Scientist: How does a nanobody hold a surface where an exposed strand edge lies beside a helix carrying both aromatic and acidic side chains? That is the problem posed by this HicB family antitoxin, from a toxin-antitoxin system of Cyanophyceae.

The target is: MTNTISHRGYVGQVTIDVEDNCLYAQLINAPKVHFTCEGQTVSELVKSFSSWIDDYIAGFSEAGLDVVQPQVLAAA

The starting nanobody is: EVQLVESGGGQVETGGSLRLSCQASGSLSSLTYVAWFRQRPGKEREFVATIKTSGSSTTYGSSVKGRFTISRDNAKSTVYLQMNSLKPEDTAVYYCYAWNPSFNSWGQGTQVTVSS

Predicted structure:
């Protein structure tokens, strides 16, 4: 399956939104949070996903808040 | 340093709606993201939603997904939390949190009370 992207153990499922003419990623392996991001190209989407994960971890850690950990997906 | 002022809290019936506002003292472009947290009586502060100040990246806690929508208006330096289909368990103090790599800041909190 080639429609996922990952960063630091977090996995995003990529979806094509034909109506809005964009790509988006939905986090699939941290079920207590529902994160989405969008991009016009795969490169933009990967950048958005990766930076969001970095910023989320950094910001919550600095505030002393729990960071929802990624779950290992079942092996295919 | 960015200061945050929350508003829009109040009392509402189950099934009702409220919109919270978090106004930042400077441009939202100076921040990386803004988030909403809530604290129920006797509980730890709980994540509600996050929005990047550029682009369209959003994150929601599972207990509010599909009912709450975070949005921003960069011209007004304001982040909103639209809360629909409110339940008594949504009763809490809601806090706005702003972050970038150089600093973080919390608002004072606004009380939301959902009556049955």
């Amino acid at each position: 399956m080639t429609n996922t992207i990952s960063h630091r153990g977090y996995v995003g499922q990529v979806t094509i939104d034909v109506e809005d003419n964009c790509l988006y990623a939905q986090l699939i392996n941290a079920p207590k949070v529902h994160f989405t991001c969008e991009g016009q190209t795969v490169s933009e989407l990967v950048k958005s996903f990766s930076s969001w994960i970095d910023d989320y971890i950094a910001g919550f850690s600095e505030a002393g808040l729990d960071v929802v950990q990624p779950q290992v997906l079942a092996a295919a | 340093e960015v200061q945050l002022v929350e508003s829009g809290g109040g009392q509402v019936e189950t099934g009702g709606s409220l919109r919270l506002s978090c106004q930042a003292s400077g441009s939202l472009s100076s921040l990386t993201y803004v988030a909403w947290f809530r604290q129920r009586p006797g509980k730890e502060r709980e994540f509600v939603a996050t929005i990047k100040t550029s682009g369209s990246s959003t994150t929601y806690g599972s207990s509010v997904k599909g009912r709450f929508t975070i949005s921003r208006d960069n011209a007004k330096s304001t982040v909103y939390l639209q809360m629909n289909s409110l339940k008594p368990e949504d009763t809490a103090v809601y806090y706005c949190y702003a972050w970038n790599p150089s600093f973080n800041s919390w608002g004072q909190g606004t009380q939301v009370t959902v009556s049955s």

Colleague: All structures and binding changes here are computed predictions, not measurements. Numbering runs sequentially along each chain, not by an antibody scheme, and residues are the binder's unless we call them the target's.

Scientist: Tyr33 in CDR1 rests against target Asp55, Gly59 and Phe60. Is Tyr33Phe a downgrade?

Colleague: No, a predicted upgrade, and it becomes the template, the design we build on. Phe33 touches target Trp52, Gly59 and Phe60. This largely nonpolar patch probably suits a hydroxyl poorly.

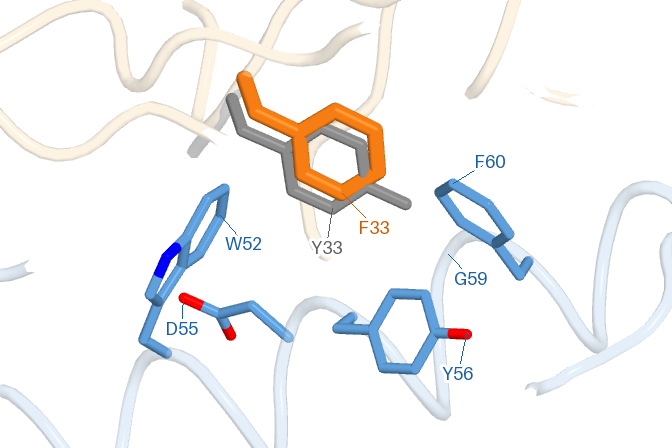
Tyr33Phe, with the old side chain gray, the new one orange, and target residues including Trp52 and Phe60 blue. Dashes in these pictures mark polar contacts in a single prediction; a bond that most other predictions lack is treated as absent in the text.

Scientist: Lys52 in CDR2 lies on target Trp52 and forms a salt bridge with target Asp55. Is binding lower or higher after Lys52Tyr?

Colleague: Far lower, by prediction, so the template stands. No reliable pose emerges, but a rigid ring may not fit where flexible lysine does.

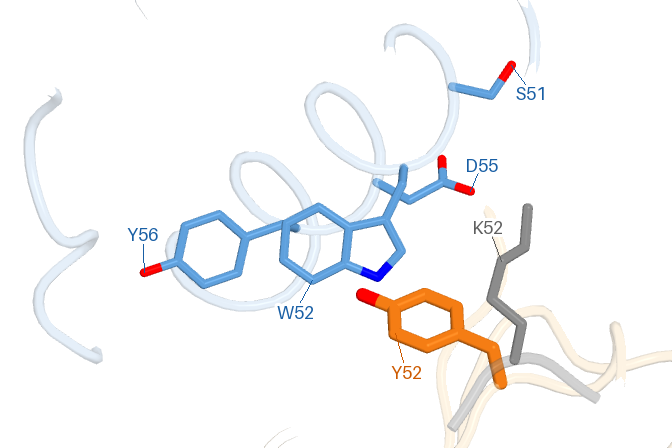
Lys52Tyr near target Trp52 and Asp55.

Scientist: Ser57 in CDR2 touches target Cys37. Tyr97 in CDR3 touches target Ala63 and hydrogen-bonds to the backbone of target Gly59. I need something at least as good as the template. Does Ser57Asp with Tyr97Ile clear that bar?

Colleague: No, it is predicted to fall far short, and cannot be placed with confidence. Burying a charge or losing the tyrosine's hydrogen bond could each be responsible.

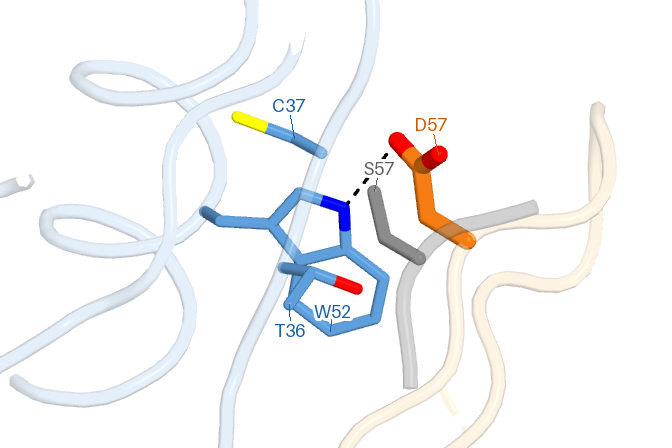
Ser57Asp near target Thr36, Cys37 and Trp52.

Scientist: Would Lys52Ala with Ser57Ala, trimming the residues that meet target Trp52, Asp55 and Cys37, tighten or loosen the grip?

Colleague: Tighten it, the prediction says, and both changes enter the template. Ala52 has no steady contact, while Ala57 settles against target Phe35 and Trp52. Small nonpolar groups may suit these rings enough to outweigh the lost salt bridge, though neither change can be credited alone.

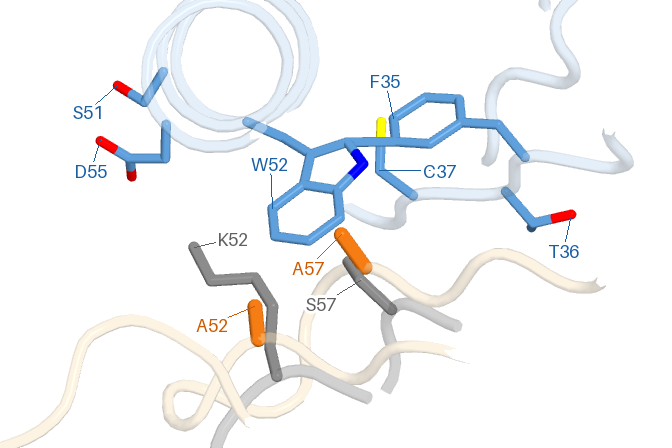
Ser57Ala and Lys52Ala near target Phe35, Trp52 and Asp55.

Scientist: Ser56 in CDR2 only grazes target Thr36, Cys37 and Glu38. If I drop Ser56Thr, do I miss a better binder?

Colleague: No, expected binding is about the same, and serine stays. Threonine brushes the same residues, so its methyl seems to add little.

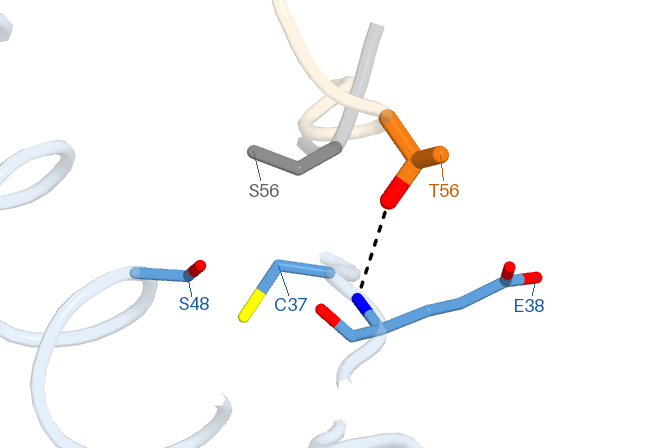
Ser56Thr near target Cys37, Glu38 and Ser48.

Scientist: Thr32 in CDR1 leans on target Asp55. Should Thr32Lys count as a step down?

Colleague: No, a computed step up, and we keep it. Lys32 also leans on target Asp55. Positive charge near that acid plausibly helps, although no salt bridge appears.

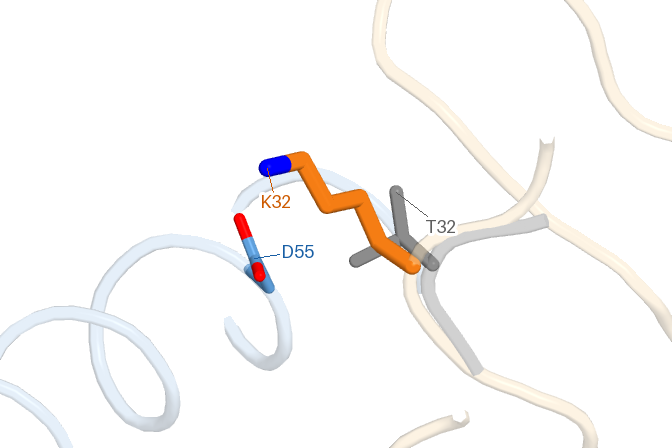
Thr32Lys beside target Asp55.

Scientist: Thr59 in CDR2 touches target Phe35 and hydrogen-bonds to target Trp52. Does binding fall or rise with Thr59Met?

Colleague: Predicted binding rises, making this mutant the template. Met59 gives up the hydrogen bond but reaches target Val33, Phe35, Trp52 and Tyr56. Its long, flexible side chain probably fills the hydrophobic space between strand and helix.

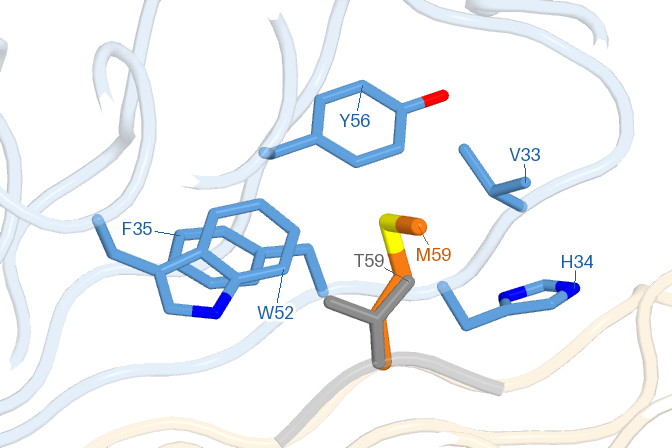
Thr59Met among target Val33, Phe35, Trp52 and Tyr56.

Scientist: In CDR2, Ser54 has no lasting contact and Thr58 pairs backbone to backbone with target Thr36. Asn104 in CDR3 skims target Glu62. Does combining Ser54Arg, Thr58Ile and Asn104Gly at least match the template?

Colleague: Yes, it is predicted to surpass it, and all three carry forward. Ile58 keeps the backbone bond, and neither Arg54 nor Gly104 steadily touches the target. Ser56 adjusts against target Glu38, but the contacts neither explain the gain nor single out a change.

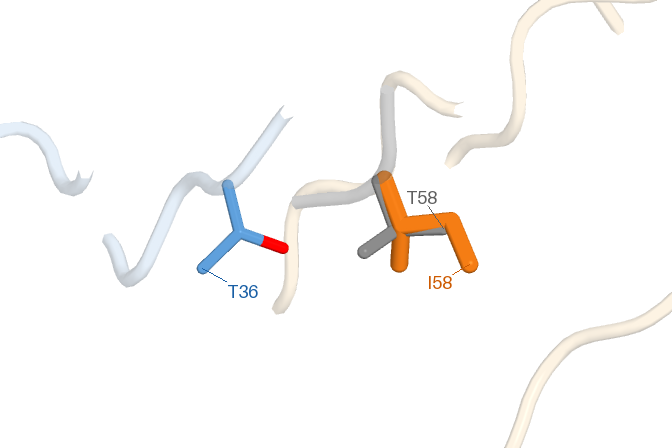
Thr58Ile beside target Thr36.

Scientist: Ser56 now touches target Glu38 and hydrogen-bonds to its backbone. Would Ser56Ala strengthen or weaken the hold?

Colleague: Likely neither, as modelled, so the template is unchanged. Alanine keeps the contact without that bond, suggesting the hydroxyl is dispensable.

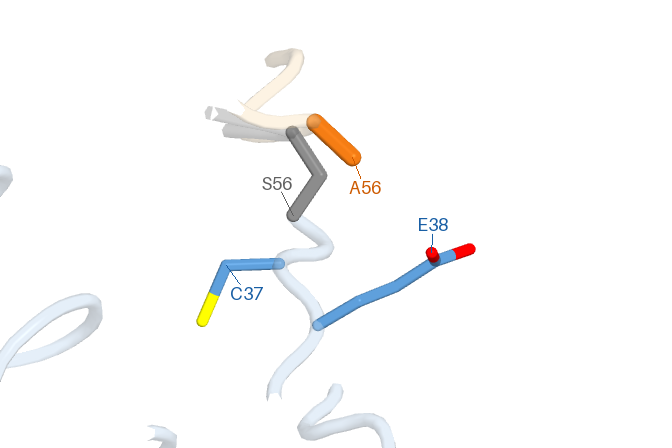
Ser56Ala near target Cys37 and Glu38.

Scientist: Lys32 meets target Asp55, and Met59 sits in the hydrophobic cluster. Would skipping Lys32Asn with Met59Thr mean missing a better binder?

Colleague: No, drop it; predicted binding declines. Asn32 hydrogen-bonds to target Asp55 and Thr59 to target Trp52, but position 59 no longer reaches target Val33 or Tyr56. The new bonds may not repay the lost packing or charge.

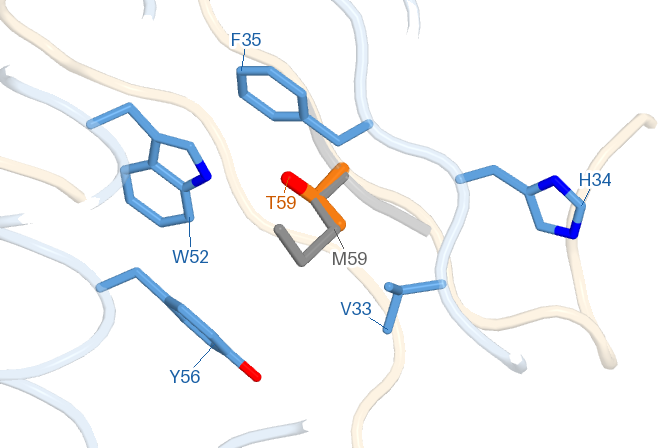
Met59Thr, from the double mutant, among target Val33, Phe35, Trp52 and Tyr56.

Scientist: Is Met59Thr alone, in that same cluster, a downgrade?

Colleague: Yes, a predicted downgrade, so methionine stays. Threonine touches target Val33, Phe35 and Trp52 but misses target Tyr56, which supports the idea that reach matters.

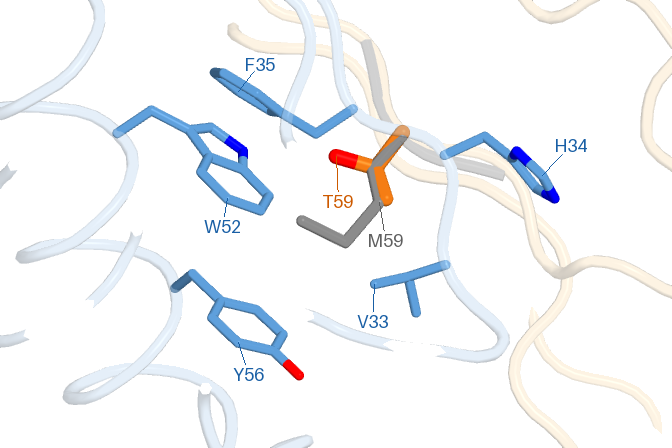
Met59Thr alone among target Val33, Phe35, Trp52 and Tyr56.

Scientist: With Ser56 bonded to the backbone of target Glu38, is binding lower or higher after Ser56Thr in this template?

Colleague: Neither; the prediction is essentially the same, and we retain serine. Threonine preserves both bond and contact, so the position seems to accept various small residues.

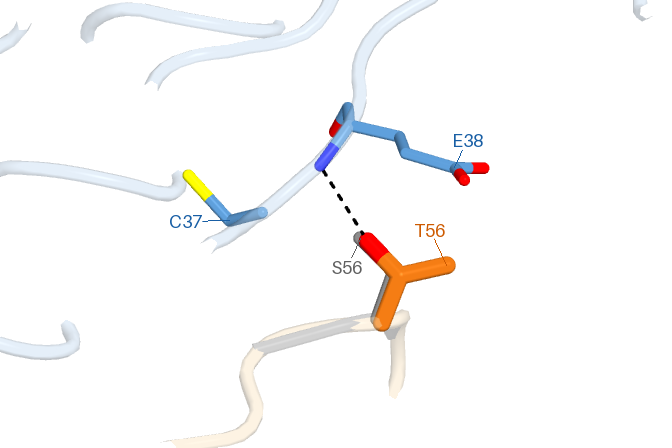
Ser56Thr near target Cys37 and Glu38.

Scientist: Phe33 covers target Trp52, Asp55, Gly59 and Phe60, and Ala52 now touches target Trp52. Does Phe33Arg with Ala52Lys measure up to the template?

Colleague: No, it falls far short in the prediction, with no trustworthy pose. Earlier designs accommodate Lys52, so I suspect arginine's charge against the aromatic patch, but this mutant doesn't isolate it.

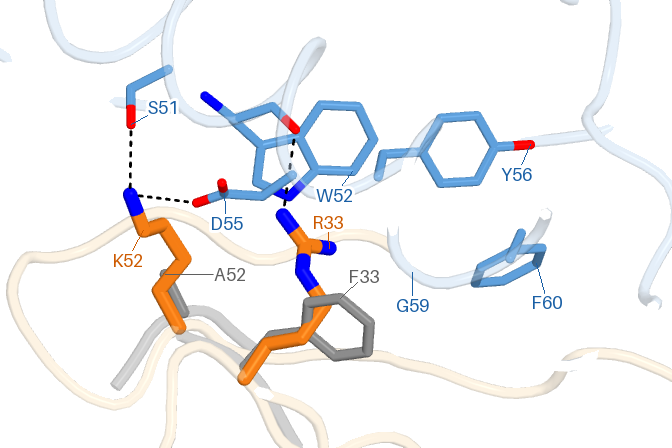
Phe33Arg and Ala52Lys near target Trp52, Asp55 and Phe60.

Scientist: Trp99 in CDR3 lies along target Asp55, Ala58, Gly59 and Glu62, hydrogen-bonding to that glutamate. Would Trp99Leu tighten or loosen the grip?

Colleague: It is expected to loosen it, so tryptophan remains. Leucine touches only target Gly59. It has no side-chain donor and is probably too small to span the helix face.

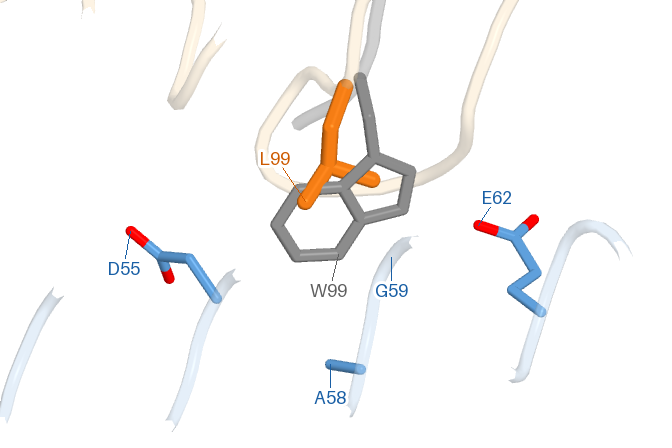
Trp99Leu along target Asp55, Ala58, Gly59 and Glu62.

Scientist: Ile58 pairs with the backbone of target Thr36, and Met59 contacts target Val33, Phe35, Trp52 and Tyr56. If I pass over Ile58Ser with Met59Ile, do I lose a better binder?

Colleague: No, discard it; computed binding declines sharply. Both positions keep their partners, so contacts explain little, though Ser62 stops resting on target Lys32. Branched isoleucine may fit poorly at 59, or serine may support the strand less well.

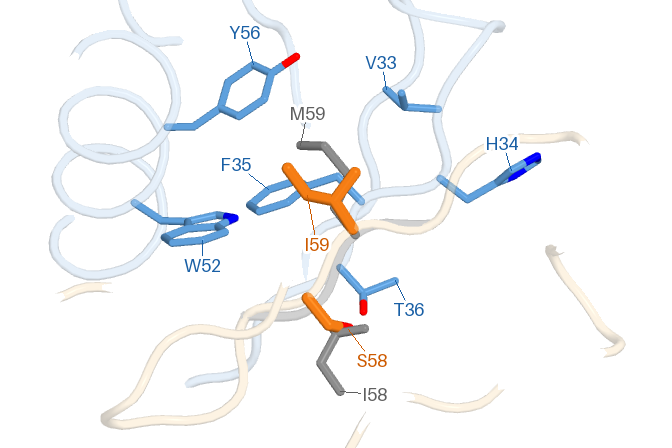
Met59Ile and Ile58Ser near target Phe35, Thr36, Trp52 and Tyr56.

Scientist: Is Ile58Thr, at that backbone pairing with target Thr36, a step backward?

Colleague: No, a lateral move by prediction, and isoleucine stays. Threonine keeps the pairing and adds a hydrogen bond to target Thr36 without evident benefit. Both residues are beta-branched, which may suit the strand equally.

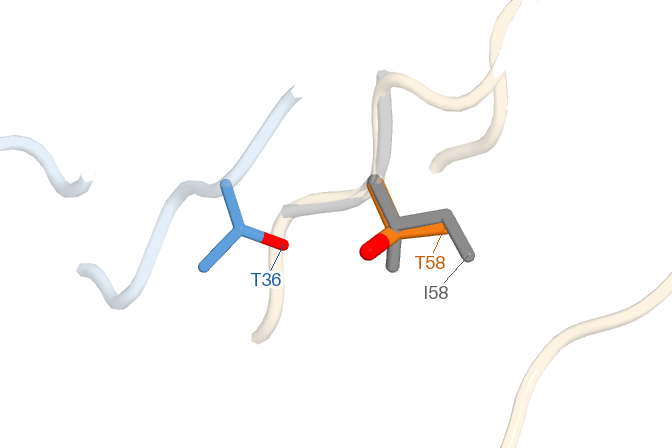
Ile58Thr beside target Thr36.

Scientist: Phe33Gly removes the ring lying on target Trp52, Asp55, Gly59 and Phe60. Does binding go down or up?

Colleague: Neither; modelled binding is about the same, and the template keeps phenylalanine. Gly33 scarcely reaches target Trp52, but Trp99 gains contact with target Trp52 and Phe60 and bonds to the backbone of target Asp55. It appears to compensate for the missing ring.

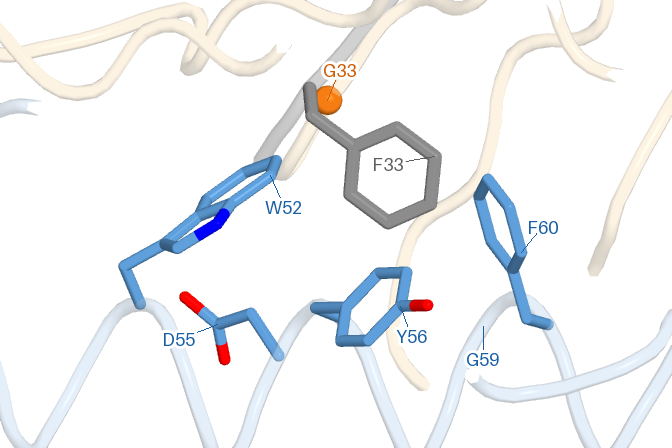
Phe33Gly near target Trp52, Asp55, Gly59 and Phe60.

Scientist: Which design is best overall?

Colleague: The one carrying Thr32Lys, Tyr33Phe, Lys52Ala, Ser54Arg, Ser57Ala, Thr58Ile, Thr59Met and Asn104Gly. It is predicted to bind far better than the start, with a confidently modelled interface.

Its sequence is: EVQLVESGGGQVETGGSLRLSCQASGSLSSLKFVAWFRQRPGKEREFVATIATRGSAIMYGSSVKGRFTISRDNAKSTVYLQMNSLKPEDTAVYYCYAWNPSFGSWGQGTQVTVSS

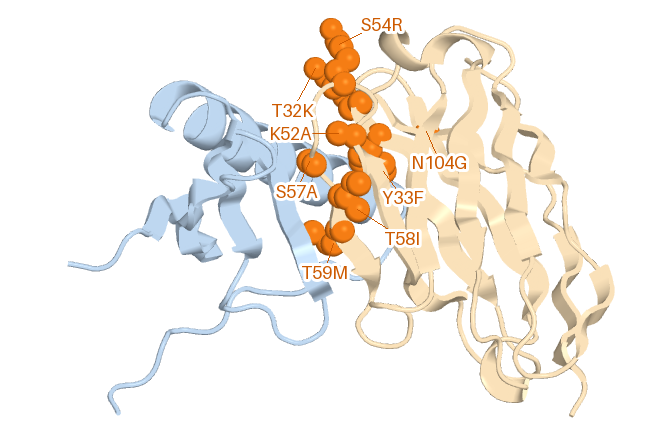
The final complex, with the target pale blue, the binder pale orange, and side chains that differ from the start as orange spheres.

Scientist: So what does this target want from a binder?

Colleague: The predictions favor backbone pairing along its strand edge, with nonpolar packing beside it. Binder positions 58, 60 and 62 pair with target Thr36, His34 and Lys32. Framework Phe37, Phe47 and Trp106, never varied here, cover target Phe60 and Leu65, while Tyr97 bonds to the helix backbone.

The clearest predicted preferences are flexible, hydrophobic methionine at 59, broad tryptophan at 99, and lysine over threonine at 32, near target Asp55. Phenylalanine beats tyrosine at 33, though glycine does about as well as phenylalanine. Alanines at 52 and 57 are favored as a pair, 56 accepts several small residues, and 58 takes isoleucine or threonine.

The predictions argue against tyrosine at 52 and against shortening 59 or 99. Less certainly, because those changes come in pairs, they also discourage charge at 33 or 57, replacing Tyr97, and serine at 58.